Fitting a nanobody to a Lactonifactor acylphosphatase

How can a binder grip a surface where charged and oily side chains lie side by side? Charges need partners to repay the water they shed, nonpolar groups need a close fit, and an exposed strand offers hydrogen bonds only to a well-aligned backbone. This site on an acylphosphatase from Lactonifactor poses all three problems to a 124-residue nanobody. Every structure and binding change here is a computer prediction, with nothing measured in the laboratory.

Target: MKIRQRLRIMESSNQKDLKIKLFFLADQMGLSGWIQHEAEGIVAAEIQGEEECLNLYLEQSMALYHISKERLICGPAKKGEAAREGLKIG

Starting nanobody: QVQLVESGGGLVQPGGSLRLSCAASGFTISSYPMGWFRQDPGKEREFVAALGRGTDIAAYADSVKGRFTISRDNAKNTLYLQMNNPKPEDTAVYYCARSNSGYISEDARDYDYWGQGTQVTVSS

Numbering runs sequentially along each chain, without antibody conventions. The nanobody's CDR2 loop meets the target's Met10, Glu70 and Ile73, while CDR3 runs along target residues 69 to 76 and reaches Arg8. Each step mutates the working design, the best nanobody so far, and is compared with it.

Q: In CDR3, Ser101 hydrogen-bonds to the backbone of the target's Lys69, and Ser105 grazes its Cys74. What does Ser101Ala + Ser105Asn do?

A: Predicted affinity falls, and the pair is dropped. No reliable binding pose emerges. Alanine lacks serine's hydroxyl and asparagine needs more room, but either mutation could be responsible.

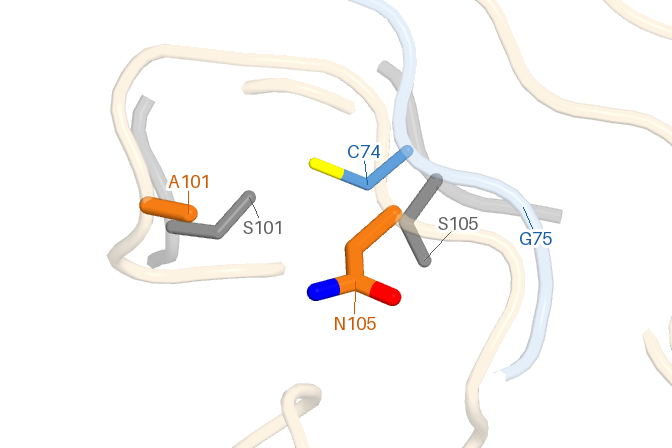
Ser101Ala + Ser105Asn near the target's Cys74 and Gly75, with old side chains gray, new ones orange and target residues blue. In every panel, a dashed line is a polar contact in that particular model; the discussion ignores those that don't recur across predictions.

Q: CDR3's Asp107 rests against Pro76 in a target loop. How does Asp107Glu fare?

A: It brings a predicted loss and is discarded. The pose becomes uncertain. The charge is unchanged, so the longer side chain may fit poorly beside this loop.

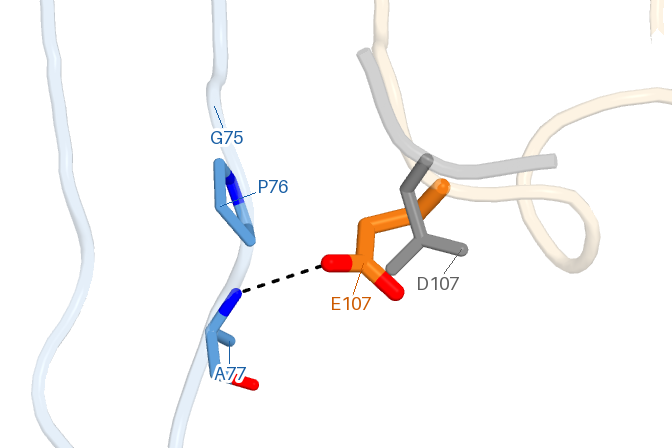
Asp107Glu with the target's Gly75, Pro76 and Ala77.

Q: CDR2's Gly54 has no lasting target contact, while CDR3's Ser105 and Arg109 brush the target's Cys74 and Ala77, respectively. What follows from Gly54Ser + Ser105Thr + Arg109Ser?

A: Predicted affinity falls sharply, so the starting design stays. No dependable pose is found. Such light contacts explain little, though altered loop shape is one possibility.

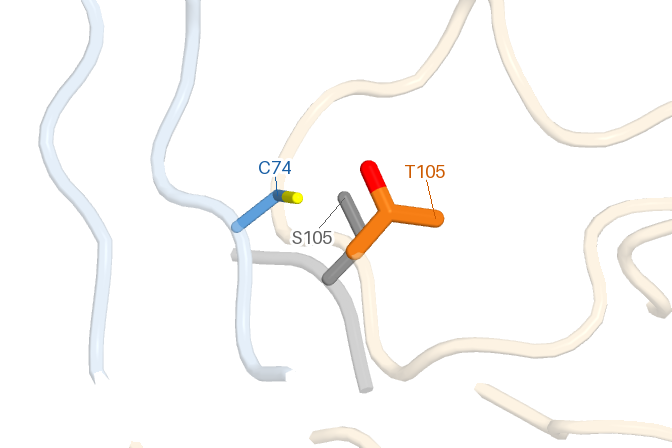
Ser105Thr beside the target's Cys74.

Q: CDR3's Ile104 pairs its backbone with the target's Leu72 and Cys74 and packs against Ile73. Glu106 also bonds to the Cys74 backbone, lies against Gly75 and forms a salt bridge with Arg8. What about Ile104Leu + Glu106Asp?

A: The predicted loss is large, and neither is kept. The complex cannot be placed with confidence. Leucine lacks the branch near the backbone that suits isoleucine to strands, and aspartate has less reach toward Arg8; either might upset the pairing.

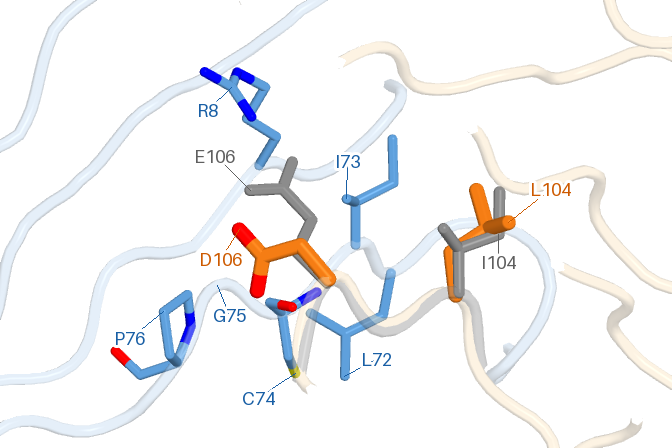
Ile104Leu + Glu106Asp overlaid on the earlier pose, with the target's Arg8 and Leu72 through Pro76.

Q: Ser101 still bonds to the target's Lys69 backbone. What happens with Ser101Leu?

A: Predicted affinity rises, and Leu101 enters the working design. It makes no lasting target contact, so the contacts do not explain the gain. Serine's hydrogen bond appears dispensable.

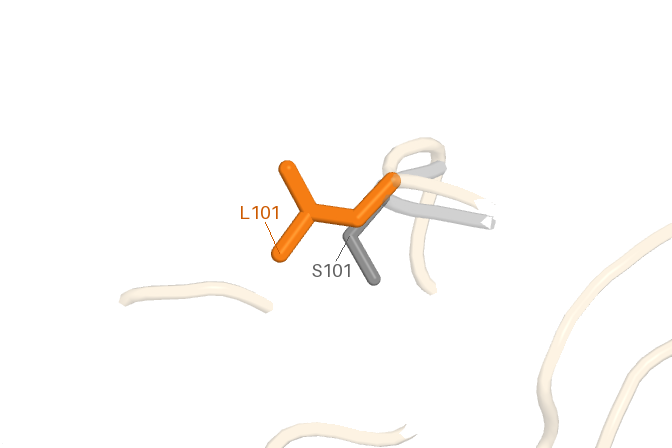
Ser101Leu, with no target residue near enough to draw.

Q: CDR2's Thr55 lies against the target's Glu70. How does Thr55Ile perform?

A: It produces a steep predicted loss and is set aside. No trustworthy pose remains. The larger, nonpolar side chain may not fit among its present neighbors.

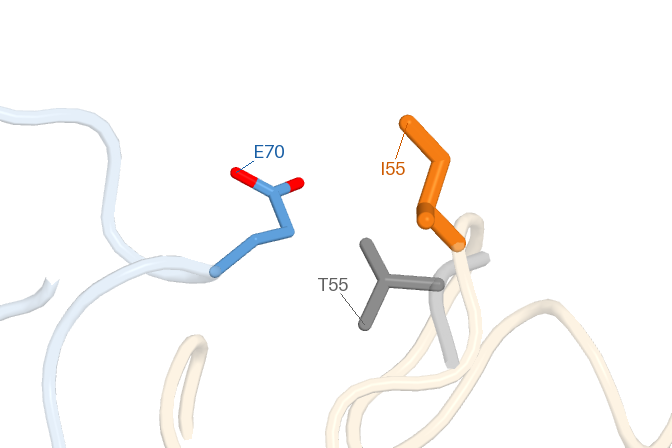
Thr55Ile overlaid on the earlier pose, beside the target's Glu70.

Q: CDR1's Ser31 has no regular target contact, CDR2's Ile57 packs against the target's Met10, and Asp107 meets its Pro76. What does Ser31Asn + Ile57Leu + Asp107Thr do?

A: The result is a predicted gain, and all three carry forward. Leu57 packs against the target's Arg71 and Ile73, Thr107 only skims Gly75 and Pro76, and Asn31 stays off the interface. Leucine's shape may suit this patch better, but its contribution is not isolated.

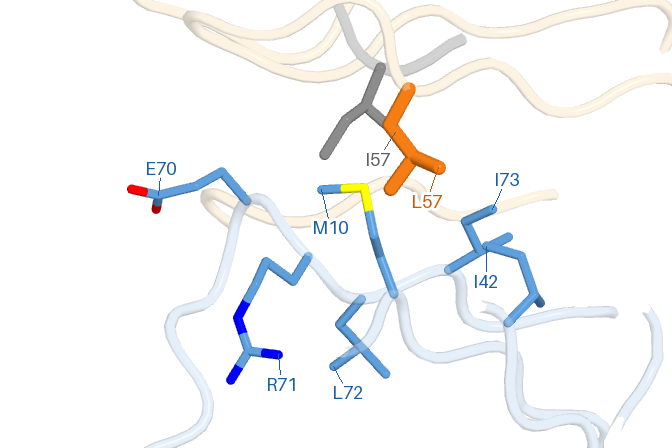
Ile57Leu among the target's Met10, Ile42 and Glu70 through Ile73.

Q: CDR3's Gly102 makes glancing contact with the target's Lys69 and Glu70. What is the effect of Gly102Arg?

A: Predicted affinity is essentially unchanged, so glycine stays. Arg102 packs against Lys69 and forms a salt bridge with Glu70, and the nanobody's framework Lys65 gains one with the target's Glu38. However, Thr55 loses its packing on Glu70, which may offset these additions.

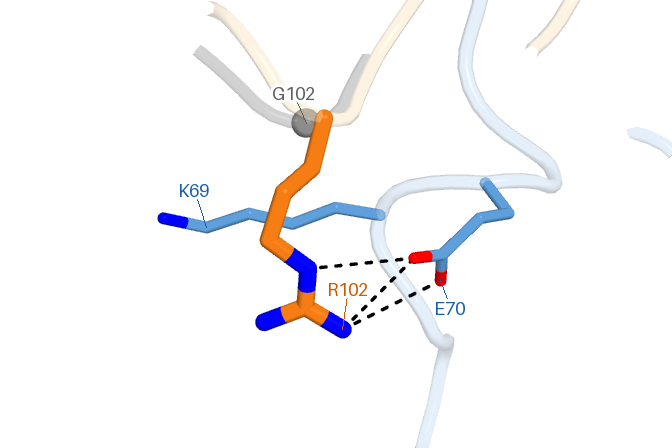
Gly102Arg beside the target's Lys69 and Glu70.

Q: Thr107 lightly touches the target's Gly75 and Pro76. What comes of Thr107Asn?

A: Predicted affinity holds about level, and threonine remains. Asn107 hydrogen-bonds to the target backbone at Gly75 and Ala77 and rests on Pro76, while Glu106 loses packing against the target's Ile73. The new bonds may do little more than replace bonds to water.

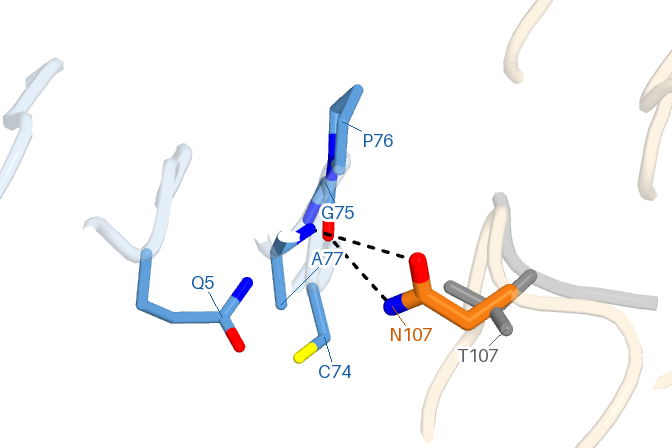
Thr107Asn with the target's Gln5 and Cys74 through Ala77.

Q: Ile104 sits against the target's Ile73, between its backbone partners Leu72 and Cys74. How does Ile104Tyr fare on its own?

A: Predicted affinity falls heavily, and isoleucine is retained. There is no convincing pose. A bulky ring probably cannot fit while the backbones stay paired.

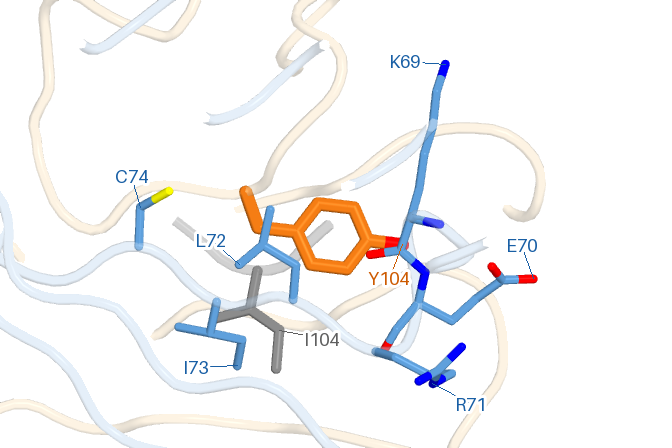
Ile104Tyr with the target's Lys69 through Cys74.

Q: Thr55 packs against the target's Glu70, now in a design carrying Asn31, Leu57 and Thr107. What does Thr55Ile do here?

A: This time predicted affinity rises, and Ile55 joins the working design. It packs against both Glu70 and Arg71, plausibly using the hydrocarbon stems of these charged residues. The reversal suggests that context matters, with nearby Leu57 a likely but unproven influence.

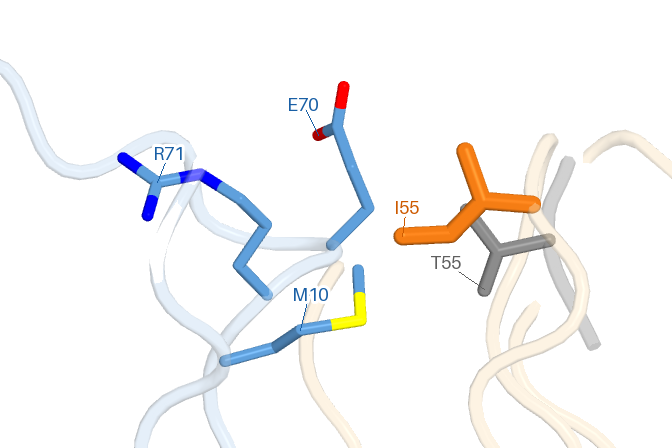
Thr55Ile with the target's Met10, Glu70 and Arg71.

Q: Leu57 now covers the target's Met10, Arg71 and Ile73. CDR3's Tyr103 packs against its Lys69, Leu72 and Cys74, and Thr107 brushes Gly75 and Pro76. What about Leu57Tyr + Tyr103Phe + Thr107Ser?

A: A large predicted loss rules out the set. Tyr57 keeps only Met10, whereas Phe103 retains tyrosine's partners and Ser107 grazes Gly75 through Ala77. Lost packing at 57 is the likeliest cause, although the missing hydroxyl at 103 could also matter.

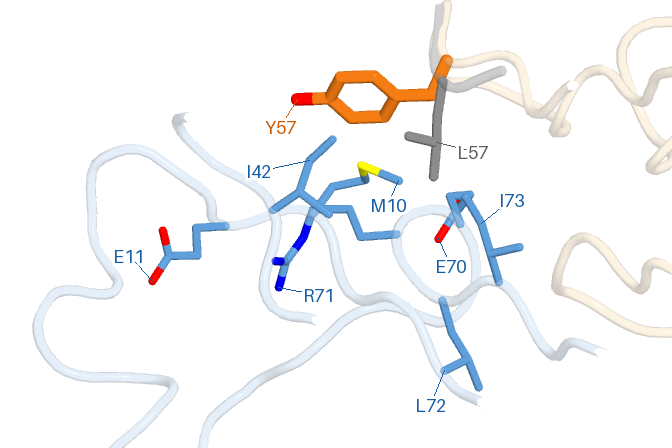
Leu57Tyr with the target's Met10, Glu11, Ile42 and Glu70 through Ile73.

Q: Gly102 skims the target's Lys69 and Glu70, while Tyr103 lies across Lys69, Leu72 and Cys74. What follows from Gly102Val + Tyr103Ala?

A: Predicted affinity falls a long way, and both are rejected. The pose is unresolved. Alanine probably leaves the ring's space unfilled, and valine may also strain the loop.

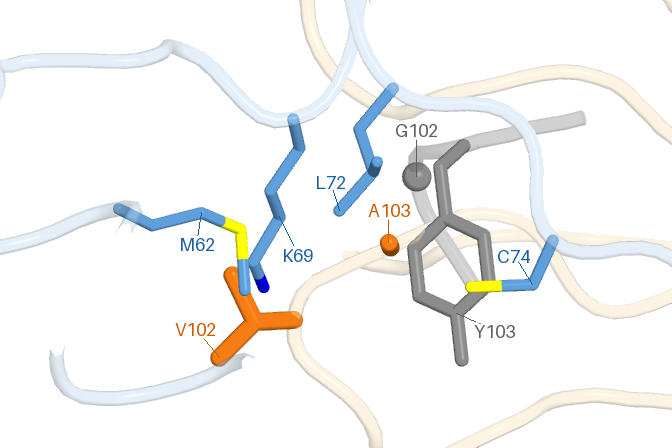
Gly102Val + Tyr103Ala near the target's Met62, Lys69, Leu72 and Cys74.

Q: Gly54 makes no lasting target contact, and Gly102 remains at the edge of the target's Lys69 and Glu70. How does Gly54Arg + Gly102Arg perform?

A: The pair gives a predicted gain and is adopted. Arg102 packs against both residues and forms a salt bridge with Glu70, while Arg54 finds no steady partner. Since Gly102Arg alone was neutral earlier, the gain may depend on Arg54 or on the Ile55 now present.

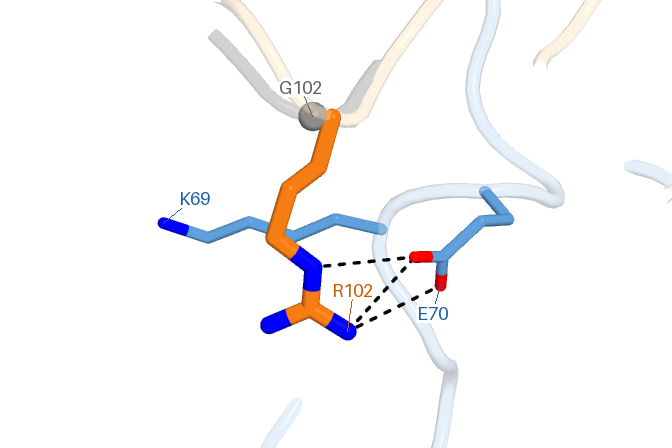
Gly102Arg with the target's Lys69 and Glu70.

Q: CDR3's Ser99 has no consistent target contact, and Tyr103 now rests on the target's Leu72 and Cys74. What does Ser99Thr + Tyr103Arg do?

A: It incurs a large predicted loss, leaving the working design unchanged. No secure pose appears. A flexible, charged side chain likely suits this nonpolar patch poorly, though Thr99 may share the blame.

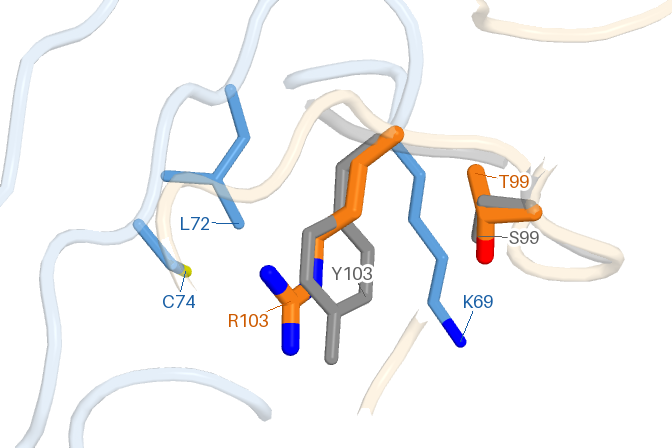
Ser99Thr + Tyr103Arg overlaid on the earlier pose, with the target's Lys69, Leu72 and Cys74.

Q: Ile104 and Glu106 pair with the target strand and pack against its Ile73, Glu106 also meets Arg8 and Gly75, and Ser105 grazes Cys74. What happens with Ile104Trp + Ser105Phe + Glu106Ser?

A: Predicted affinity falls steeply, and none is kept. The pose is again unreliable. The rings may crowd the paired strands, and serine cannot make the salt bridge to Arg8.

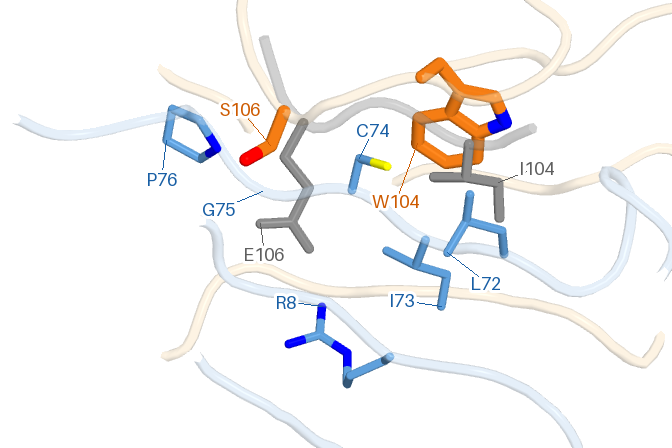
Ile104Trp + Glu106Ser overlaid on the earlier pose, with the target's Arg8 and Leu72 through Pro76.

Q: Ile55 packs against the target's Glu70 and Arg71. What is the effect of the reversion Ile55Thr?

A: There is a predicted loss, so isoleucine stays. Thr55 only brushes Glu70 and leaves Arg71, supporting the idea that the extra nonpolar surface helps in this setting.

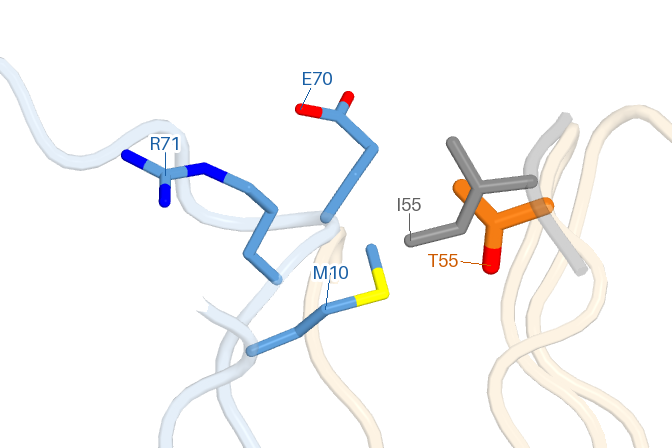
Ile55Thr with the target's Met10, Glu70 and Arg71.

The best design overall carries Ser31Asn + Gly54Arg + Thr55Ile + Ile57Leu + Ser101Leu + Gly102Arg + Asp107Thr. Its predicted affinity is far above that of the start, and its interface is modelled with confidence.

Final nanobody: QVQLVESGGGLVQPGGSLRLSCAASGFTISNYPMGWFRQDPGKEREFVAALGRRIDLAAYADSVKGRFTISRDNAKNTLYLQMNNPKPEDTAVYYCARSNLRYISETARDYDYWGQGTQVTVSS

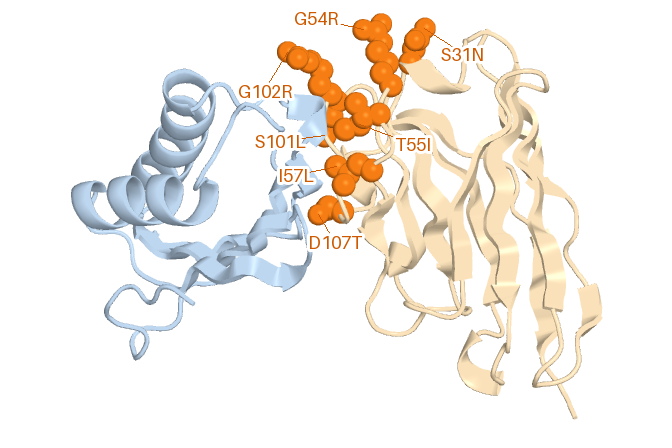
The final complex, with the target pale blue, the nanobody pale orange and side chains that differ from the start as orange spheres.

The predictions favor a binder that pairs its backbone with the target strand at Leu72 and Cys74. In the nanobody, Ile104 and Glu106 do this, with isoleucine fitting against the target's Ile73 and glutamate reaching its Arg8. Tyr103 lays a ring over Leu72 and Cys74. Every variant changing one of these three positions brings a large predicted loss, although only Ile104Tyr is tested alone.

Beside that core, the predictions favor aliphatic side chains in CDR2: Ile55, Leu57 and Ala59 together cover the target's Met10, Glu70, Arg71 and Ile73, though the benefit of Ile55 depends on context. Arg53 and Arg102 supply positive charge to the target's Glu70. Leucine is preferred at 101 for reasons the contacts do not reveal, and threonine or asparagine serves at 107.

The modelled results argue against a bulky ring at 104 and glutamate at 107. More tentatively, they disfavor tyrosine at 57, a shorter side chain at 106 and loss of the ring at 103. An added hydrogen bond or salt bridge need not raise predicted affinity, particularly when packing is lost elsewhere.